Scientist: The target is a PaREP1 family protein from Thermoprotei: MQELPKPWFDLQAYKKTRLLEAKYEAEIARKFLDEGLIRNAAGKTYQAWKALVAGIAVDHRDKLKGLFTGKIKIKGGKMIEKVDWVIAIMPSTALKIVSQVIGGEISLYTNLALLIHQYQYNGPDKEGIVSPYTNDEIAKNDIILLLNEIEKILSTYS

The starting minibinder is: MSLEERAREEAKKLLREAKKKGKYKVSVETRIKIAFEIDEKFKDELPPSKSAMDILREIEIYEDID

Co-folded model of the target and the binder:
């Protein structure tokens, strides 16, 4: 109760917490859209998607363990399995690989989340060289699309 | 200091304050409320790639705040 649930203590409690976080991050993203803060909404949408993937990753731990081997040292000299550290932290560099293990639409929508993440940092790419988001309105439409998908997926976990 | 570093320091401050107010345990819901306060405090800046909840989680994994 004093600490957040962690994969190495309680995988199902961890999953439940991450799905709740995804819901709250998505709500904040919609609030930022209502305020006209489109790049801020992009950031929160990406963070919501990351939380959702981290929660779903719990169900795929056995496959992920084959990719993320070894142990990580945390505070107090405690050693945890790297797979549990990846599920807990969900570093941006692991997001696509984890989404591919989950598969299906999660892998595809992770591509969208990563485009939205790039838009957050760089804004629109008027020339369309690096990003398909040549203006804020195109990015906003995809942000709403991903938020709708996050909420749809979350509704399947009650 | 970077936005992430400032958000981390604010998260530690709020977590210490929650412990000092005599709360028996700092619940998950209290941590989500802290994350929301951080998002409101820094809303005029672009959020980092880590959420406030990710920062709180890292604090619990790697740091000792007492």
């Amino acid at each position: 109760m004093q600490e957040l649930p962690k994969p190495w203590f309680d995988l199902q409690a961890y999953k439940k917490t991450r799905l709740l976080e995804a819901k709250y991050e998505a709500e904040i993203a919609r609030k930022f859209l209502d305020e006209g803060l489109i790049r801020n909404a992009a950031g929160k949408t990406y963070q919501a998607w990351k939380a959702l993937v981290a929660g779903i990753a719990v169900d795929h731990r056995d496959k992920l363990k084959g990719l993320f081997t070894g142990k990580i040292k945390i505070k107090g000299g405690k050693m945890i399995e790297k797979v549990d550290w990846v599920i807990a932290i969900m570093p941006s560099t692991a997001l696509k690989i984890v989404s591919q293990v989950i598969g299906g639409e999660i892998s595809l929508y992770t591509n969208l989340a990563l485009l939205i993440h790039q838009y957050q940092y760089n804004g629109p790419d008027k020339e369309g060289i690096v990003s398909p988001y040549t203006n804020d309105e195109i990015a906003k439409n995809d942000i709403i699309l991903l938020l709708n998908e996050i909420e749809k997926i979350l509704s399947t976990y009650s | 200091m970077s936005l992430e570093e400032r958000a981390r320091e604010e998260a530690k401050k709020l977590l210490r304050e929650a412990k000092k107010k005599g709360k028996y345990k700092v619940s998950v819901e209290t941590r989500i409320k802290i994350a929301f306060e951080i998002d409101e405090k820094f809303k005029d800046e672009l959020p980092p790639s880590k959420s406030a909840m990710d920062i709180l989680r890292e604090i619990e994994i790697y740091e000792d705040i007492d």

Colleague: All the structures and outcomes here are computed, with no experiment to confirm them.

Scientist: In the first round, is binding lower or higher after L56A/E60A, or in arrow form L56->A/E60->A?

Colleague: Much lower, by prediction. In the binder's third helix, E60 forms a salt bridge with target K6, hydrogen bonds to the L4 backbone and rests against E3 and L4. Alanine keeps only a backbone bond to target K75. Binder L56 merely grazes target L4, so E60 is the likelier cause, though the pair doesn't isolate it.

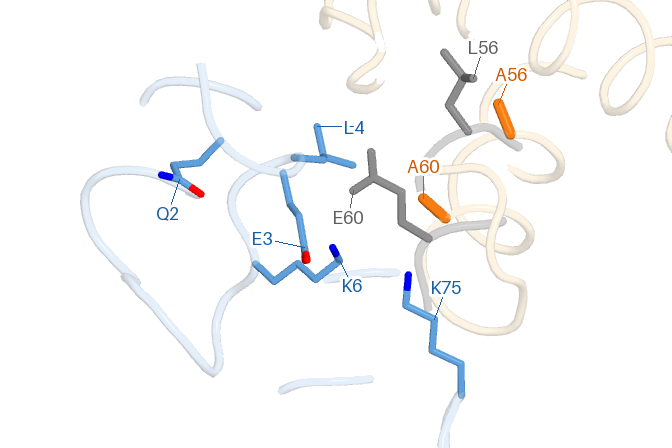
L56->A/E60->A near target E3, L4, K6 and K75, with old side chains gray, new ones orange and target residues blue. Only one of the repeated predictions is pictured each time, with dashes for its possible hydrogen bonds; the text counts only contacts that most of the models share.

Scientist: Is the I61->L variant worth pursuing?

Colleague: No, it is predicted to bind worse. This third-helix isoleucine lies against target K6, W8 and I74. Leucine keeps W8 and the backbone bond to K75, but trades K6 and I74 for I89. Both side chains are hydrophobic, so shape probably matters here.

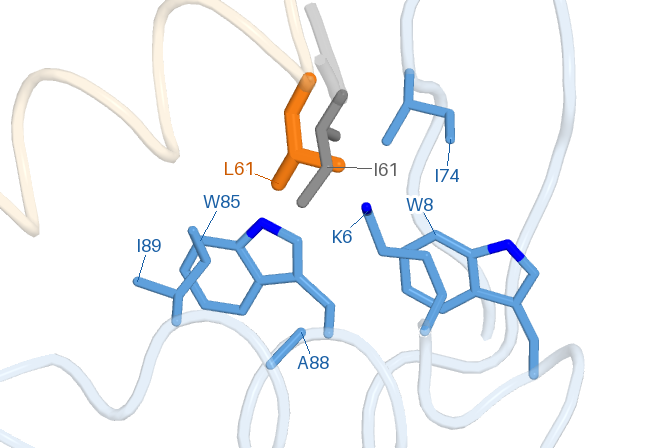
I61->L among target K6, W8, I74 and I89.

Scientist: Does K25->E/R57->D sacrifice binding strength?

Colleague: Yes, predicted strength falls. In the third helix, R57 pairs with target E21, whereas aspartate pairs with target R18. The binder's loop residue 25 loses target M1, and the whole binder shifts. The new salt bridge apparently cannot offset these changes.

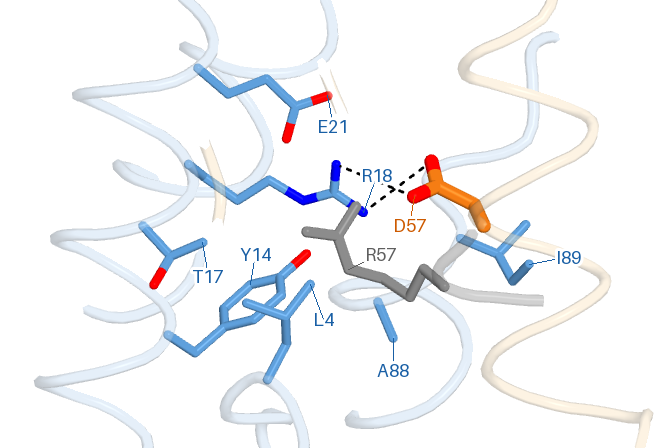
R57->D near target Y14, R18 and E21.

Scientist: Might the I32->L variant be expected to bind more poorly?

Colleague: No, better binding is expected. From the second helix, leucine keeps contact with target Y24 and also reaches L20, plausibly covering more hydrophobic surface. Binder S27 gains a hydrogen bond to the target's Q2 backbone, and binder V28 meets target T17. This becomes the baseline.

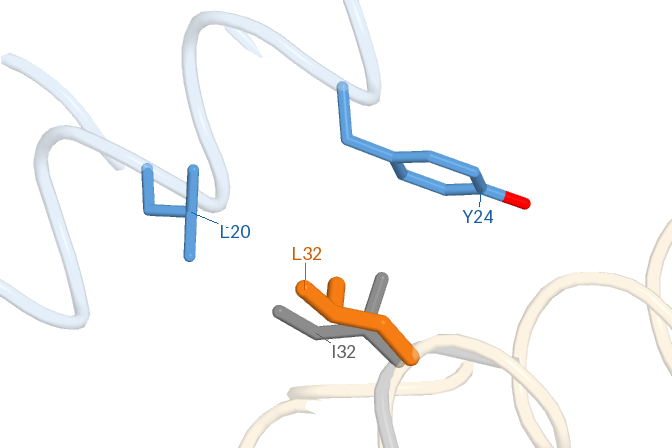
I32->L beside target L20 and Y24.

Scientist: On that baseline, is binding lower or higher after E40->A/E60->L?

Colleague: The prediction is far lower. Two salt bridges disappear, from second-helix E40 to target K31 and from binder E60 to target K6. Leucine still touches target L4, but its side chain cannot hydrogen bond to that backbone. Either mutation could contribute.

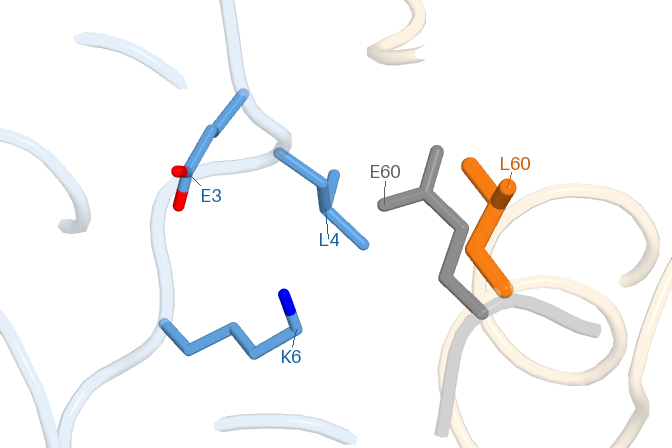
E60->L beside target E3, L4 and K6.

Scientist: Is A35->I worth pursuing for binding?

Colleague: No, modelled binding is much worse. This second-helix alanine only brushes target Y24, and isoleucine only brushes target E25 and K44. Farther away, binder S27 and R31 lose contacts with Q2 and M1 at the target's N-terminus. The extra bulk may disturb how the helix sits.

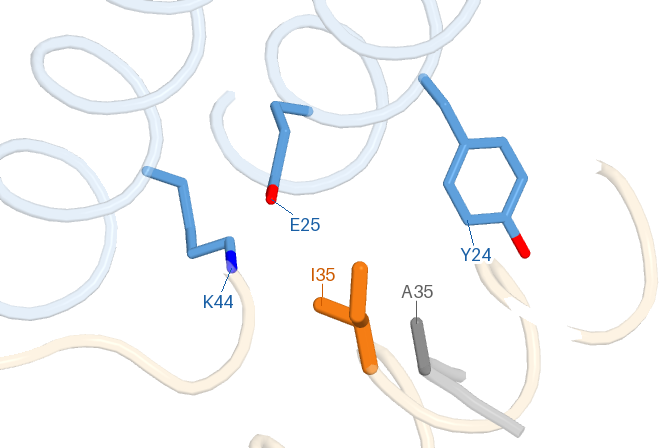
A35->I near target Y24, E25 and K44.

Scientist: Does S27->F cost any binding strength?

Colleague: Yes, it is predicted to. This loop serine hydrogen bonds to the backbone of target Q2, while phenylalanine, having no hydroxyl, just leans on Q2. Binder P47 also loses contact with target G43 and K44, so the cost may extend beyond that bond.

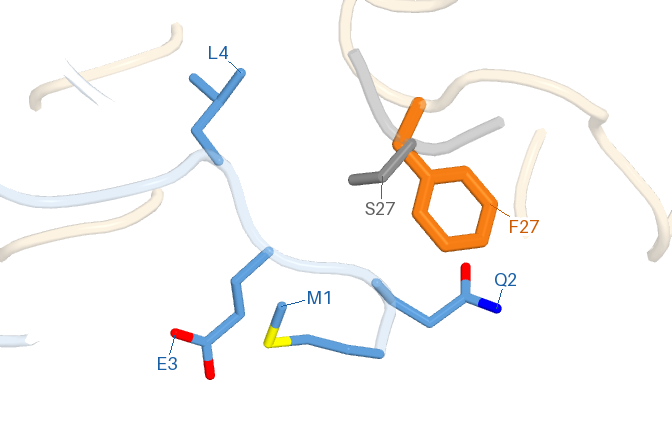
S27->F beside target M1, Q2, E3 and L4.

Scientist: Might L46->K/E63->D be expected to weaken binding?

Colleague: Yes, much poorer binding is expected. Both are loop positions. Binder L46 rests against target R39 and N40, and lysine replaces that packing with a positive charge near the arginine, which probably repels it. Binder residue 63 also loses its backbone bond to target K75, so the blame can't be assigned to one mutation.

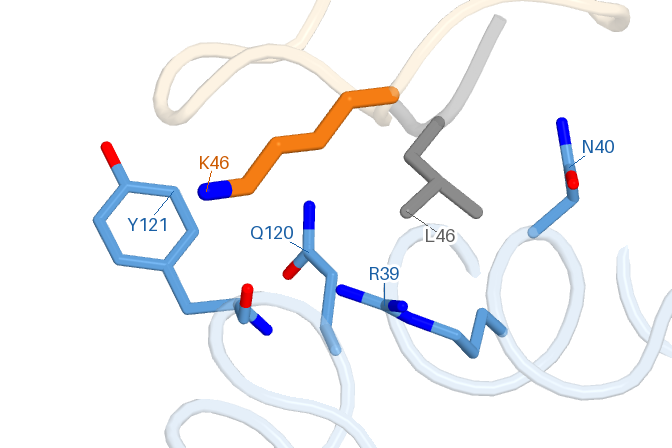
L46->K near target R39, N40, Q120 and Y121.

Scientist: Does binding go down or up with E45->K?

Colleague: Sharply down, in the prediction. The binder loop loses a backbone hydrogen bond to target N40, and lysine finds no lasting partner. The same N-terminal contacts go as with A35->I. Charge reversal might unsettle the loop, but the contacts don't readily explain so large a drop.

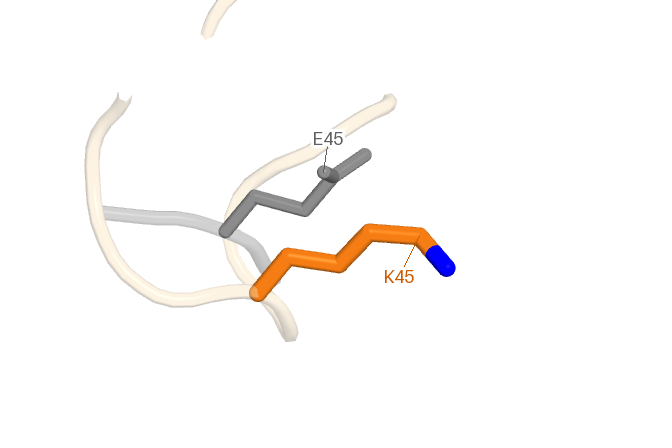
E45->K, with no target residue close enough to be drawn.

Scientist: Is the M53->E variant worth taking further?

Colleague: No, computed binding is far worse. Methionine in the third helix lies against target L4 and E21. Glutamate instead forms a salt bridge with target K44, close to the negative E25, and the binder shifts position. A charged group seems a poor substitute for that nonpolar packing.

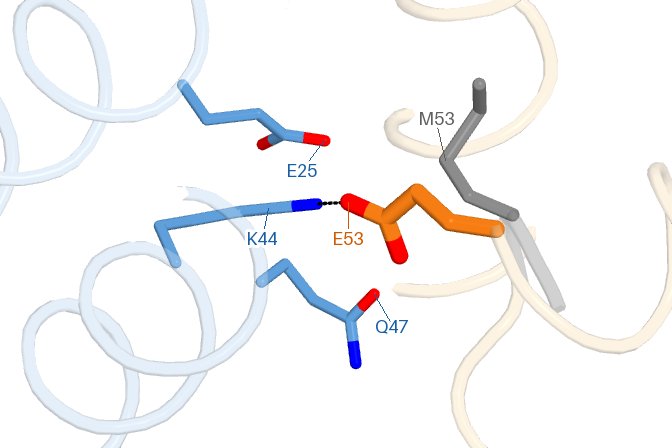
M53->E near target E25, K44 and Q47, with the old binder laid onto the new pose.

Scientist: Does A18->Y sacrifice binding strength?

Colleague: No, predicted strength is about the same. This first-helix alanine hardly reaches target M1, and tyrosine makes no persistent contact, suggesting a position peripheral to the interface. The baseline keeps alanine.

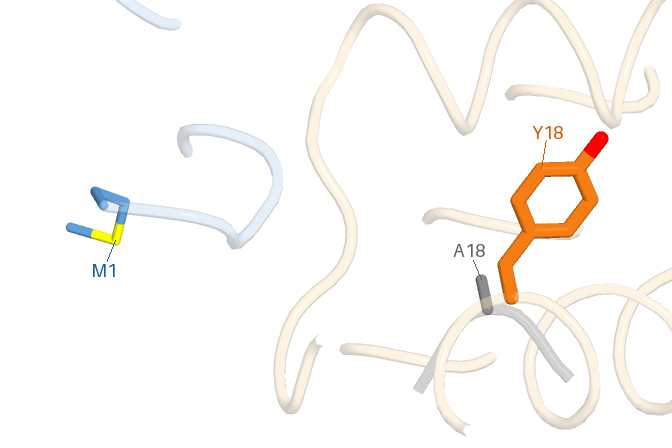
A18->Y near target M1.

Scientist: Would you expect F36->D/R57->M to bind more poorly?

Colleague: Yes, far more poorly, by prediction. Second-helix F36 covers target Y24 and I28, while aspartate contacts Y24 but loses I28. Methionine at binder position 57 still touches target L4 and Y14 but cannot form the salt bridge to E21. Hydrophobic coverage and charge pairing are lost together, and both may matter.

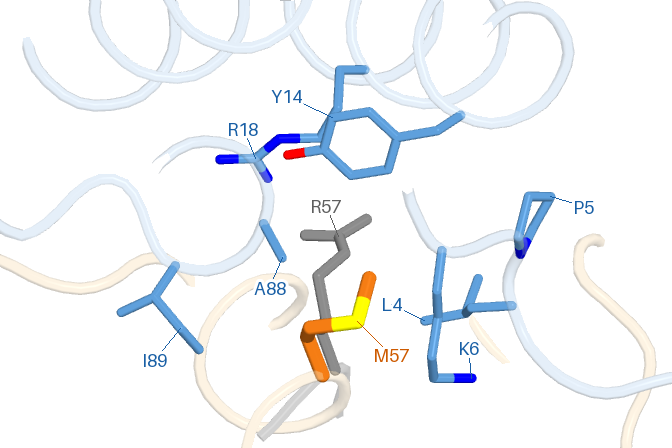
R57->M near target L4, K6, Y14 and R18.

Scientist: Is binding lower or higher after M53->G?

Colleague: Much lower, as modelled. Glycine scarcely contacts target L4 and E21, and it tends to destabilize helices. Together with the glutamate result, this suggests that binder position 53 needs a substantial nonpolar side chain.

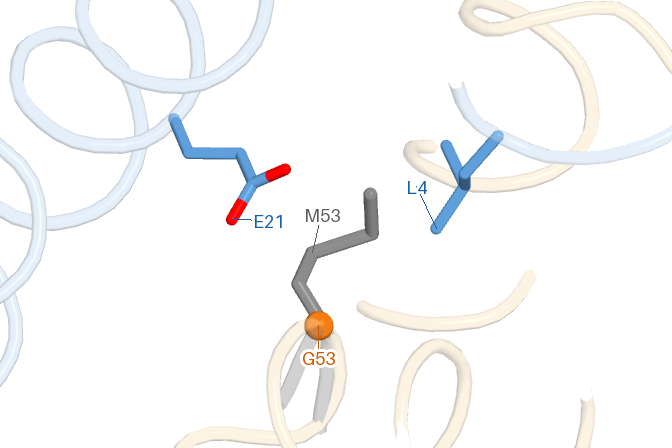
M53->G beside target L4 and E21.

Scientist: Is E60->Y worth pursuing?

Colleague: No, it is predicted to bind far worse. Tyrosine retains the hydrogen bond to the target's L4 backbone and lies against L4 and K6, but the K6 salt bridge is gone. Every replacement of binder E60 so far shares that loss, which points to the negative charge being important.

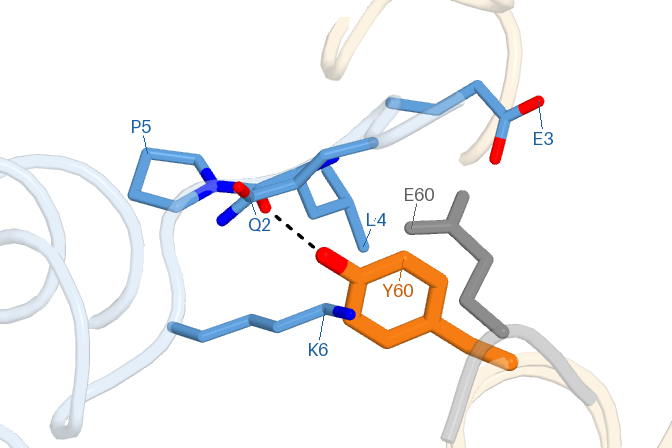
E60->Y near target E3, L4 and K6.

Scientist: Does P47->N give up binding strength?

Colleague: Yes, computed binding weakens. This loop proline nestles against target N40, G43 and K44. Asparagine keeps only the backbone bond to target Q120. The proline ring probably supplies both a close fit and a stiffer loop.

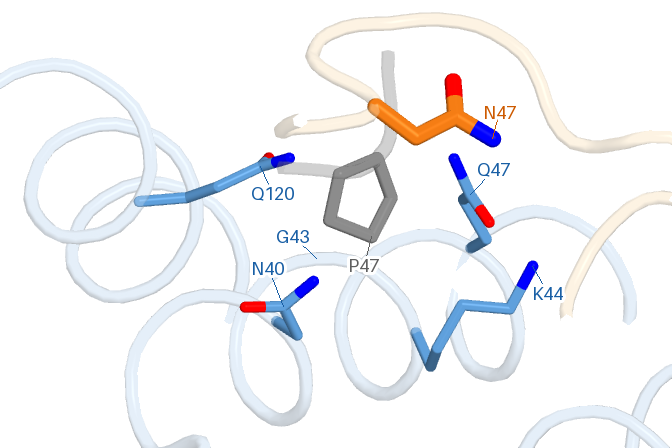
P47->N near target N40, G43, K44 and Q120.

Scientist: Might the binder's K50->Q mutation be expected to reduce binding?

Colleague: Yes, poorer binding is expected. The loop loses its backbone hydrogen bond to target Q47, and glutamine makes no stable contact. Since either residue could offer that backbone bond, the effect may be indirect, through loop shape.

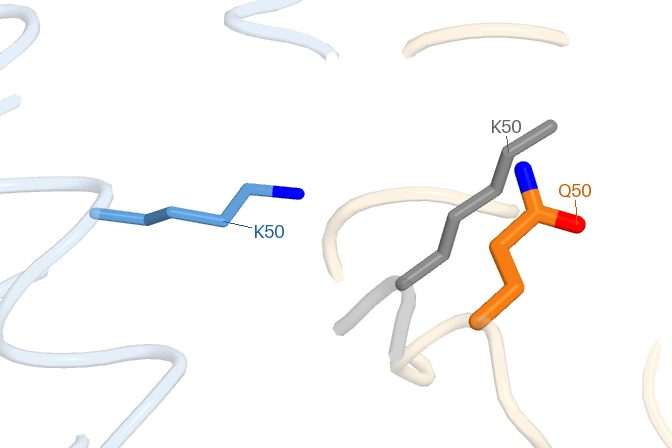
Binder K50->Q near the target's own K50.

Scientist: Is binding lower or higher after F36->Y?

Colleague: Higher, by prediction. Tyrosine preserves the aromatic packing against target Y24 and I28 and the backbone bond to Y24. Neighboring binder A35 now also touches Y24 and bonds to it through its backbone. The added hydroxyl shows no hydrogen bond of its own to the target, so the gain may come from how the helix settles. Y36 joins L32 in the baseline.

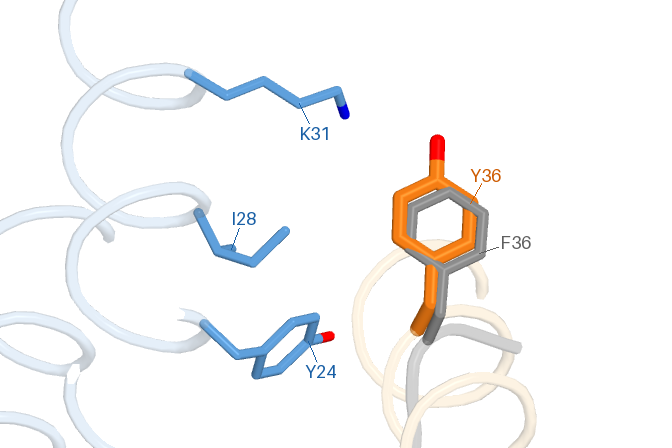
F36->Y beside target Y24, I28 and K31.

Scientist: Is R31->Y/S49->D worth pursuing for binding?

Colleague: Yes, it is predicted to bind better, and it becomes the baseline. In the loop, aspartate keeps serine's hydrogen bonds to target K50 and S92, and adds a salt bridge with K50, a hydrogen bond to H117 and a backbone bond to Y121. In the second helix, tyrosine still covers target M1, E3 and L4 but loses arginine's bond to the Q2 backbone, which binder K19 now engages. Aspartate looks well matched to its polar site, but neither mutation is tested alone.

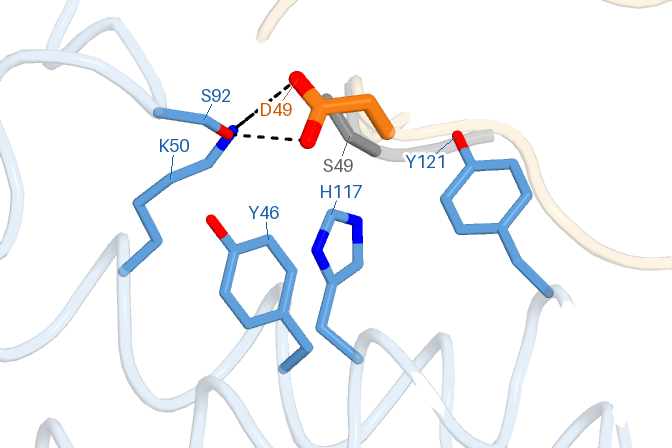
S49->D among target K50, S92, H117 and Y121.

Scientist: Which design is best overall?

Colleague: The one carrying R31->Y/I32->L/F36->Y/S49->D, which has a confidently modelled interface and far better predicted binding than the start: MSLEERAREEAKKLLREAKKKGKYKVSVETYLKIAYEIDEKFKDELPPDKSAMDILREIEIYEDID

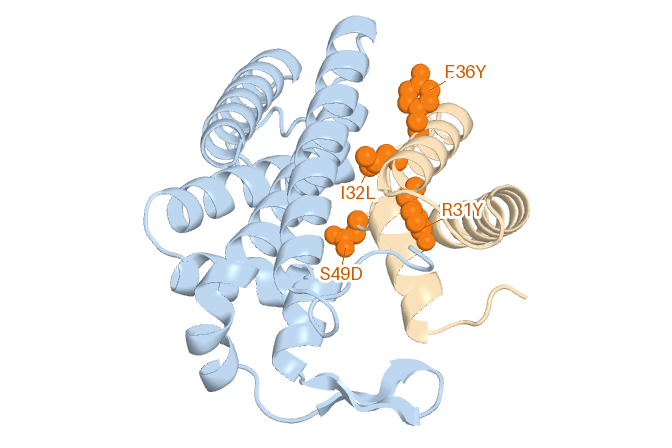
The final complex, with the target pale blue, the binder pale orange and side chains that differ from the start as orange spheres.

Scientist: So what does this target want from a binder?

Colleague: Along the binder's second helix, the predictions favor leucine at 32 and tyrosine at 36 against the target surface around Y24 and I28, with a small alanine at 35. In the third helix, they favor methionine at 53 against target L4 and E21, glutamate at 60 for target K6, and isoleucine at 61 against target K6, W8 and I74. In the loops, they prefer keeping binder S27, E45, P47 and K50, the last three of which hydrogen bond through their backbones.

Support for binder Y31 and D49, and for retaining E40, L46 and R57, comes only from paired mutations, so it is less certain. The predictions argue against bulk at binder position 35, charge or glycine at 53, an uncharged residue at 60, and lysine at 45 or probably 46. Overall, they favor mutations that preserve the existing packing and salt bridges while extending them.